Antibody recognition of ferredoxin-thioredoxin reductase

The target is the catalytic chain of chloroplast ferredoxin-thioredoxin reductase: MKALQASTSYSFFSKSSSATLQRRTHRPQCVILSKVEPSDKSVEIMRKFSEQYARKSGTYFCVDKGVTSVVIKGLAEHKDSLGAPLCPCRYYDDKAAEATQGFWNCPCVPMRERKECHCMLFLTPENDFAGKDQTIGLDEIREVTANM

The starting antibody Fv, numbered sequentially along each chain, is: VH: EVQLQQSGPELVQPGASVKISCKTSGYTNILQLFHWVKQSHGKSLEWIGGILELRGLTSYKQSFKDKATLTVDKSSSTAYMELNSLTSEDSAVYYCATDDLAYWGQGTLVTVSA VL: DILLTQSPAILSVSPGERVSFSCRASQSIEGNLHWFQQRINGSPRLLIEYASRLLSGIPSRFSGSGSGTDFTLTINSVESEDIADYYCQQSQTQPPTFGSGTKLEIK

In silico complex, binder last:
């Protein structure tokens, strides 16, 4: 009975995501980029991907759709800035290098292999944080993240 | 650079409670998950639990569910762990960590003595 | 809970030697094994994630291998700064657990 439910949810706790959106202080050309809004096109792409992948992988969004919304926007921002949906929940010394290597590009290797999502975007049904939804609307994302 | 600063050492009597703080500064993750880890003198590391900064979702190791209470203050980027009903077995260094255990605080020594 | 058994408890080696640390899991954890270094009075430092993935800033003399239940951390040529305790940690199954540790001494 212990399928993947326990391992997936608690695995990402043990490897909790690092500071991913903000750069080290030595990146002056990105002074404003930490607050750059992702394009609407990229948000819609990542929103659709997230819904499709949740269904395909048999996983659910977090009970707190604020988590889902923040992560989708983070993926969209990375898609715009890096050309790849690098996991937004980790700190990277060199985001461009990580995005090229691909291990942490969503769906990351841990998620593809073990249903282990460090952003709590894709949660197995047994996960204490898993909600019951596999859908999230664009308006919902915008409303939840408007003050962020 | 992510930095985690923990509150200072605590010397407490058996039966008391203690509350340890862990404040992050520098680059922050869009989703901060604070882990807490215990290390008894001369022993290995033991995961206590974690708390998600956004709305305070928690997960605990079963053996700590009645011992530890995790809270977070998002406005100050500070996580807290309260340990109750202290005994000498609770004497340890307690760490907070983020980013999948990649960044650690300096540790907080808790000493429980009569 | 998954038990991680590290052996030996103490490794004593000369500078420049190759050293290997063993970690054995009580059940398969696939590749979900991570390695930490902890120097005296220091906090744990993540060296390797997912058995073999070296973190940025970690010297290339460190490497990791293994899958399933048997895992190895290797230091190709030990340096004096490598004096520390080394722990493995699994994240396959909640709760995450750590091994008992191996102390590296330099003679």
């Amino acid at each position: 009975m212990k399928a993947l439910q326990a391992s997936t949810s608690y695995s990402f706790f043990s490897k909790s995501s690092s500071a991913t959106l903000q750069r080290r202080t030595h990146r002056p050309q990105c002074v404003i980029l930490s607050k750059v809004e992702p394009s609407d096109k990229s948000v819609e792409i990542m929103r659709k991907f997230s819904e499709q992948y949740a269904r395909k992988s048999g996983t659910y969004f977090c009970v707190d759709k604020g988590v889902t919304s923040v992560v989708i926007k983070g993926l969209a921002e990375h898609k715009d800035s890096l050309g790849a949906p690098l996991c937004p929940c980790r700190y990277y010394d060199d985001k461009a290098a990580e995005a090229t290597q691909g291990f942490w590009n969503c769906p990351c290797v841990p998620m593809r292999e073990r249903k282990e999502c460090h952003c709590m975007l894709f949660l197995t049904p047994e996960n204490d944080f898993a909600g019951k939804d596999q859908t999230i609307g664009l308006d919902e994302i915008r409303e939840v993240t408007a003050n962020m | 650079e992510v930095q985690l600063q923990q509150s200072g050492p605590e010397l407490v009597q058996p039966g008391a409670s203690v509350k340890i703080s862990c404040k992050t500064s520098g680059y922050t993750n869009i989703l901060q998950l604070f882990h807490w880890v215990k290390q008894s003198h001369g022993k290995s590391l033991e995961w206590i639990g974690g708390i998600l900064e956004l709305r305070g979702l928690t997960s605990y190791k079963q053996s700590f569910k009645d011992k530890a209470t995790l809270t977070v203050d998002k406005s100050s980027s500070t996580a807290y762990m309260e340990l109750n009903s202290l005994t000498s077995e609770d004497s340890a260094v307690y760490y907070c960590a983020t980013d999948d255990l990649a960044y650690w605080g300096q540790g907080t020594l808790v000493t429980v003595s009569a | 809970d998954i038990l991680l058994t590290q052996s030996p408890a103490i490794l004593s080696v000369s500078p420049g030697e190759r050293v290997s640390f063993s970690c054995r899991a009580s059940q398969s954890i696939e590749g979900n094994l991570h390695w930490f270094q902890q120097r005296i009075n220091g906090s744990p430092r993540l060296l390797i994630e997912y058995a073999s993935r070296l973190l940025s800033g970690i010297p290339s003399r460190f490497s990791g291998s293994g899958s399933g239940t048997d895992f190895t951390l290797t230091i190709n040529s030990v340096e004096s700064e490598d004096i520390a305790d080394y722990y493995c940690q699994q994240s396959q199954t909640q709760p995450p657990t750590f091994g008992s540790g191996t102390k590296l001494e330099i003679k």

All structures and binding effects described here are computed, not measured.

The first variant, H:L31F/D100T, edits CDR-H1 and CDR-H3 (H: and L: mark the binder's heavy and light chains; target residues have no prefix). Predicted affinity falls sharply. Originally, H:Leu31 nestles among Val67, Val71, Cys89 and Cys119, while H:Asp100 forms a salt bridge with Arg90. A phenyl ring may be too bulky for the leucine's site, but the variant cannot be placed reliably, so the cause is uncertain. The starting design remains the template for further edits.

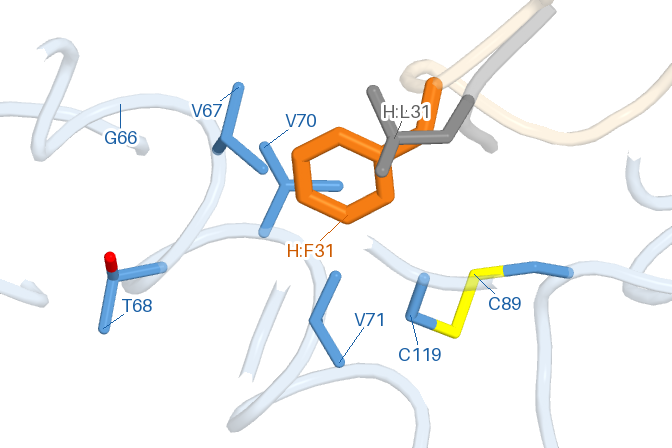
H:L31F is overlaid on the earlier pose, with the old side chain gray, the new one orange, and target residues including Val67, Val71 and Cys89 blue. Only one of the repeated predictions is pictured each time, with dashes for its possible hydrogen bonds; a bond that most other predictions lack is treated as absent in the text.

With L:Q92F/P95K in CDR-L3, predicted affinity rises sharply. L:Gln92 only grazes the target, and its replacement finds no lasting partner. L:Lys95, however, forms a salt bridge with Asp128, where proline has no stable contact. The binder also shifts, bringing H:Leu33 against Phe129 and H:Ser59 against Asp128. The new charge pair is a plausible contributor, though neither edit is tested alone. Both enter the template.

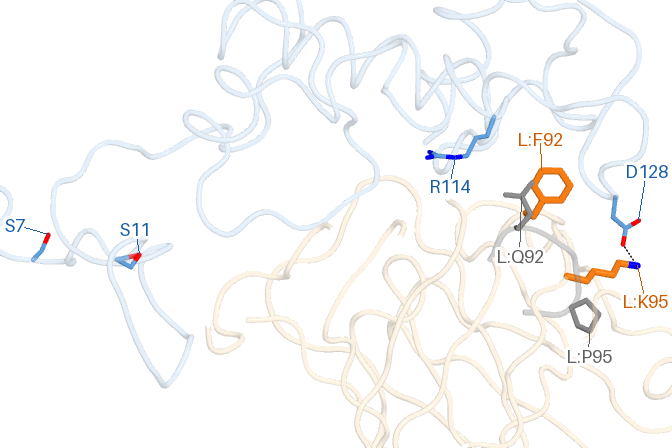
L:Q92F/P95K is shown with Ser7, Ser11, Arg114 and Asp128.

Predicted affinity rises with H:D100F in CDR-H3. The aspartate's salt bridge to Arg90 and hydrogen bond to His118 give way to a ring lying against His118 and Met120. Burying a carboxylate means stripping away its water, a cost its partners may not repay here, so the gain could come from shedding the charge as much as from adding the ring. The edit is kept.

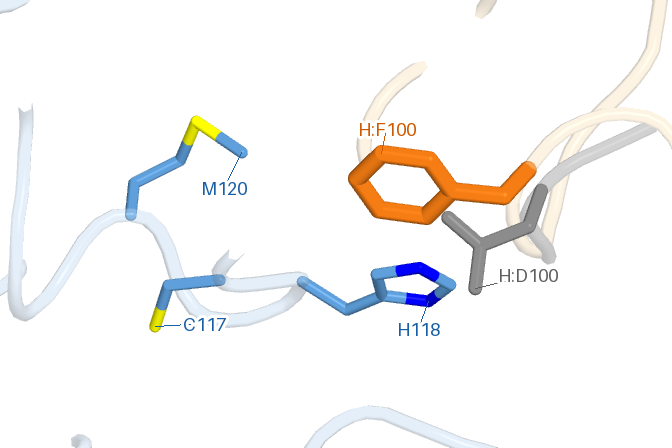
H:D100F appears beside Cys117, His118 and Met120, with the old binder overlaid on the new pose.

The next variant combines H:I30P in CDR-H1 with L:G31K/N32S in CDR-L1, and predicted affinity rises. H:Pro30 gives up the isoleucine's contacts with Val70, Val71 and Pro88, but as the binder resettles, H:Leu31 moves onto both valines and H:Asn29 hydrogen-bonds to the Pro88 backbone. L:Ser32 bonds to both Arg114 and Glu116, whereas the template's asparagine bonds only to Arg114. L:Lys31, like the glycine before it, hardly reaches Arg114. Either loop could account for the gain, and all three edits join the template.

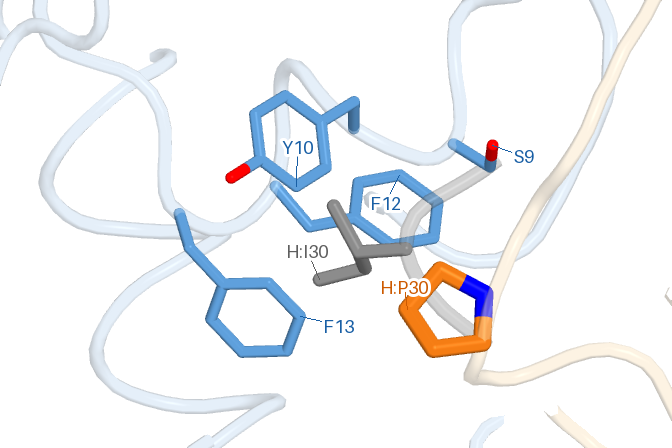
H:I30P is drawn with Ser9, Tyr10, Phe12 and Phe13, with the old binder overlaid on the new pose.

When H:L54D in CDR-H2 accompanies L:R53K/S91Y in CDR-L2 and CDR-L3, predicted affinity falls steeply. H:Leu54 covers Val67 and Val70, a nonpolar surface that suits aspartate poorly, and that contact disappears. L:Tyr91 loses the serine's hydrogen bond to Glu116. L:Lys53 stays against Phe103 and adds a salt bridge to Glu98 and a hydrogen bond to Gln101, apparently too little to compensate. The template is retained.

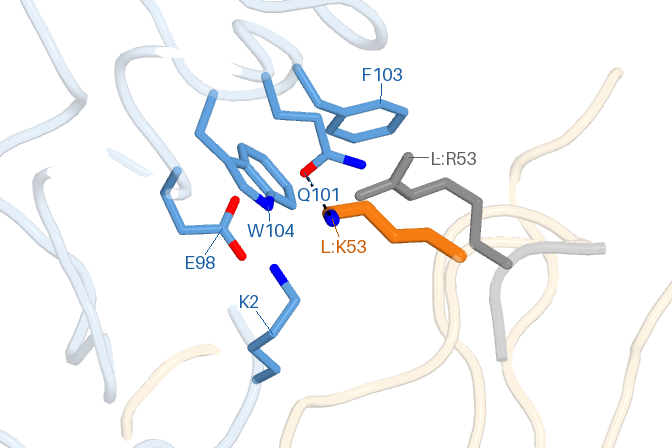
L:R53K is shown with Glu98, Gln101, Phe103 and Trp104.

H:Y27P in CDR-H1 leaves predicted affinity essentially unchanged. The tyrosine rests against Tyr91; with proline, the loop instead engages that residue through backbone hydrogen bonds and through packing by H:Asn29 and H:Gln32. One way of holding Tyr91 seems to substitute for the other, and the edit is not adopted.

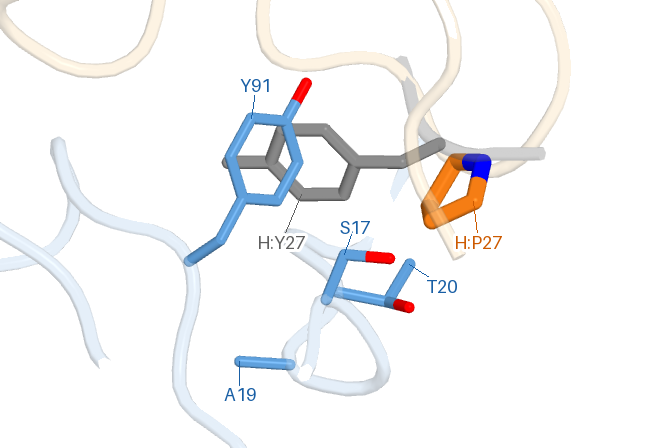
H:Y27P appears with Ser17, Ala19, Thr20 and Tyr91, with the old binder overlaid on the new pose.

For H:N29S/D99P, in CDR-H1 and CDR-H3, predicted affinity holds about level. Serine preserves the asparagine's hydrogen bond to the Pro88 backbone, while H:Pro99 loses the aspartate's bond to the Tyr91 backbone. New packing of H:Pro30 against Val70 and Pro88 may offset the loss. The template stays as it is.

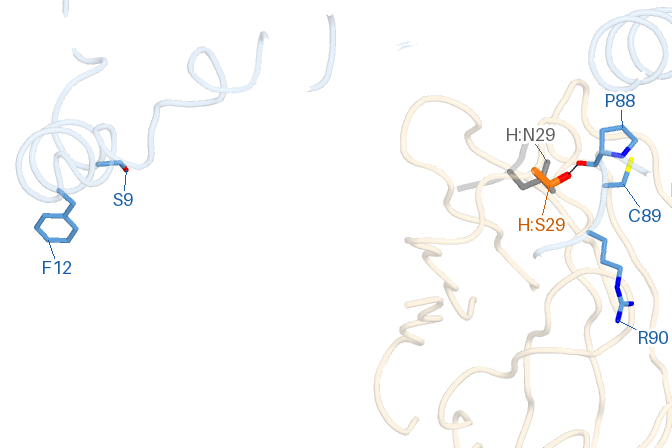
H:N29S is shown near Ser9, Pro88, Cys89 and Arg90.

Pairing H:L57F in CDR-H2 with L:S56I in CDR-L2 makes predicted affinity fall. The phenylalanine meets the same residues as the leucine, Val63, Asp64 and Phe129, but the binder shifts and H:Leu31 leaves Pro88 and Cys89. L:Ile56 presses a nonpolar group against the charged Asp93, which serine only brushes. Either change could be responsible, and both are discarded.

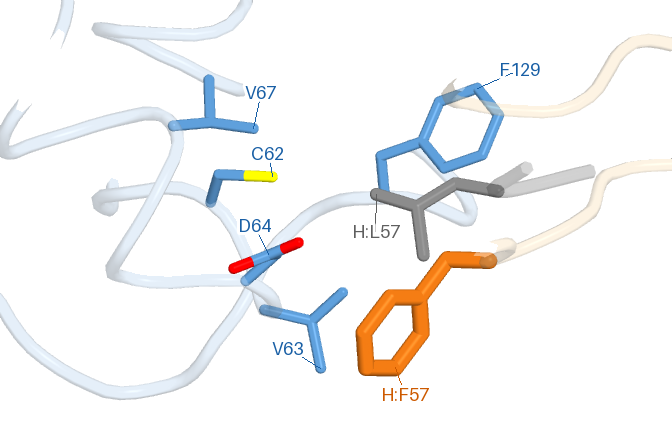
H:L57F is drawn among Val63, Asp64, Val67 and Phe129.

Predicted affinity scarcely moves with H:G26A/L57V, in CDR-H1 and CDR-H2. Neither H:Gly26 nor the alanine engages the target consistently. H:Val57 loses Asp64 but still touches Val63 and Phe129, suggesting that a smaller aliphatic group suffices. The template is unchanged.

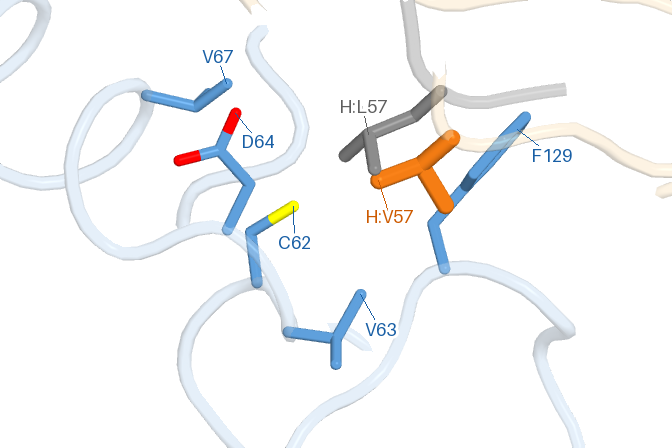
H:L57V is drawn among Val63, Asp64, Val67 and Phe129.

The single edit H:F100H in CDR-H3 gives much the same predicted affinity. In the current template, the phenylalanine lies against Cys89, Arg90, Trp104 and His118. Histidine keeps Arg90 and His118 and hydrogen-bonds to the Cys89 backbone, perhaps a fair exchange for the lost packing. The template keeps phenylalanine.

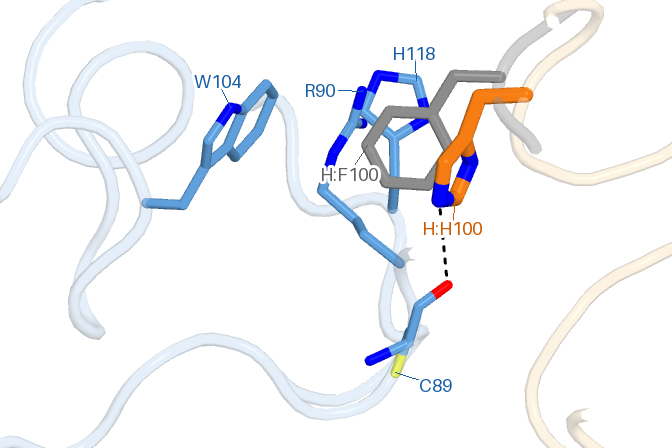
H:F100H is shown with Cys89, Arg90, Trp104 and His118.

With H:Y27L in CDR-H1 and L:S32K/K95F in CDR-L1 and CDR-L3, predicted affinity falls far below the template's. H:Leu27 loses hold of Tyr91, and L:Phe95 cannot form the lysine's salt bridge to Asp128. L:Lys32 does pair with Glu116, but its length may disturb a site where serine fits. The damage cannot be assigned to one edit, and none is kept.

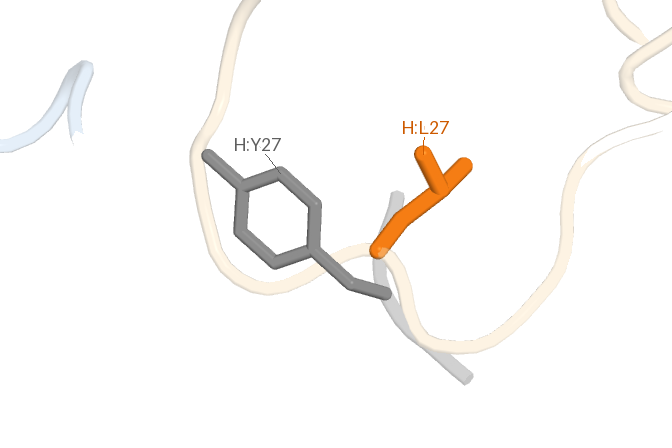
H:Y27L is shown with the old binder overlaid on the new pose and no target residue near enough to draw.

The variant H:N29S/L33T with L:K95H, spanning CDR-H1 and CDR-L3, shows no clear change in predicted affinity. H:Ser29 again bonds to the Pro88 backbone, while H:Thr33 largely gives up the leucine's packing against Met120 and Phe129. L:His95 replaces the salt bridge to Asp128 with a hydrogen bond, so a polar partner may be enough there. The template stands.

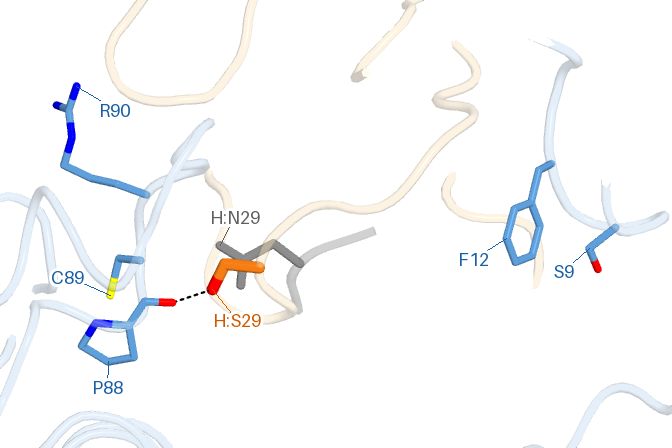
H:N29S appears beside Ser9, Phe12, Pro88 and Cys89.

Combining H:L57F in CDR-H2 with L:S91R in CDR-L3 brings a large fall in predicted affinity. H:Phe57 keeps the leucine's partners, and H:Leu31 again slips off Pro88 and Cys89. Despite its complementary charge, L:Arg91 only skims Glu116 and loses the serine's hydrogen bond, which suggests that fit matters more than charge here. Both edits are set aside.

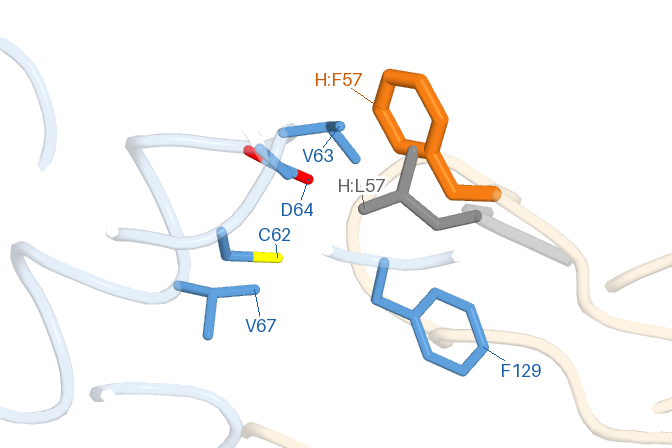
H:L57F is shown with Cys62, Val63, Asp64 and Phe129.

After H:F100G in CDR-H3 and L:F92L in CDR-L3, predicted affinity is about the same. L:Leu92 leans on Arg114, as phenylalanine does in this template. Glycine forfeits all the packing of H:Phe100, and the contacts do not explain why this costs so little. The result does fit the idea that removing H:Asp100 matters more than adding a ring. Neither edit is carried forward.

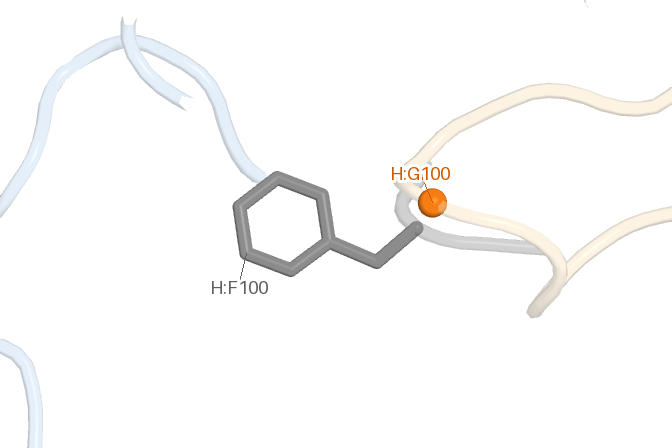
H:F100G is shown with the old binder overlaid on the new pose and no target residue within drawing range.

H:L52V/L57Y in CDR-H2 comes with L:S32I in CDR-L1, and predicted affinity falls heavily. H:Val52 trades Val67 for Met120 and Phe129, while H:Tyr57 retains the leucine's neighbors. L:Ile32 touches Arg114 but has no hydroxyl to bond with it or with Glu116. Those lost bonds, or the shift accompanying the CDR-H2 edits, may explain the fall. The template is retained.

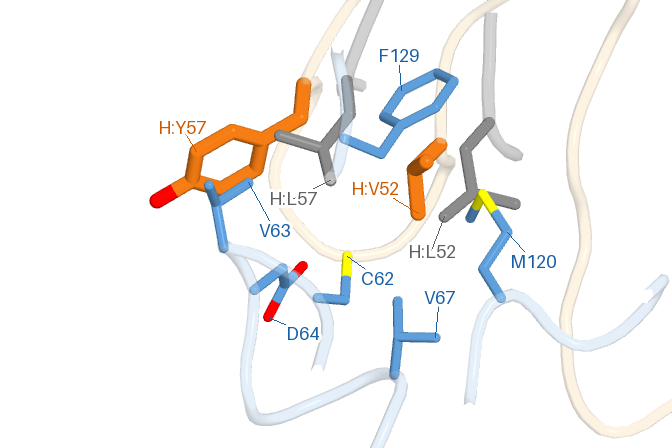
H:L52V/L57Y is drawn with Val63, Asp64, Val67, Met120 and Phe129.

With H:T58M in CDR-H2, predicted affinity stays roughly steady. Both side chains make only glancing contact with Phe129, so the position appears peripheral, and the edit is not taken up.

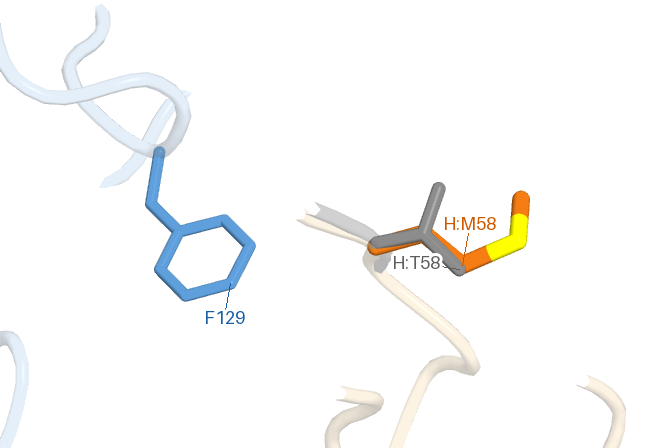
H:T58M is shown beside Phe129.

The best design carries H:I30P/D100F and L:G31K/N32S/Q92F/P95K. Its interface is modelled with confidence, and its predicted affinity is far above that of the start.

Its sequence is: VH: EVQLQQSGPELVQPGASVKISCKTSGYTNPLQLFHWVKQSHGKSLEWIGGILELRGLTSYKQSFKDKATLTVDKSSSTAYMELNSLTSEDSAVYYCATDFLAYWGQGTLVTVSA VL: DILLTQSPAILSVSPGERVSFSCRASQSIEKSLHWFQQRINGSPRLLIEYASRLLSGIPSRFSGSGSGTDFTLTINSVESEDIADYYCQQSFTQKPTFGSGTKLEIK

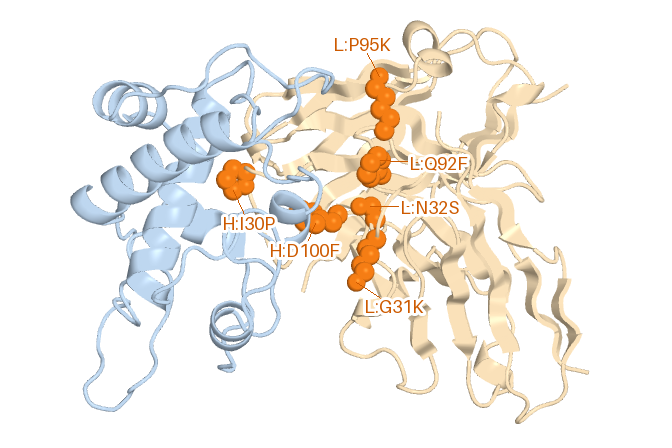
The whole final complex shows the target in pale blue and the binder in pale orange, with side chains that differ from the start as orange spheres.

Against this target, the predictions favor aliphatic side chains over the nonpolar surface: H:Leu31 on Val70, Val71, Pro88 and Cys89, H:Leu52 and H:Leu54 around Val67, and leucine or valine at H:57 against Val63 and Phe129. They favor an uncharged residue at H:100, where phenylalanine, histidine and glycine fare similarly, and a hold on Tyr91 from H:Tyr27 or its loop. From the light chain they favor polar partners: small hydrogen-bonding serines at L:32 and L:91 for the Arg114 and Glu116 site, and lysine or histidine at L:95 for Asp128. L:Glu49 against Arg90 and L:Tyr50 against Phe103 and Trp104 also belong to the modelled interface, though no variant tests them.

The predictions argue against aromatic rings at H:31 and H:57, aspartate at H:54 or H:100, larger side chains at L:32 and L:91, and a nonpolar residue at L:95. Apart from the aspartate at H:100, these cautions rest on variants with several edits, so each remains an inference.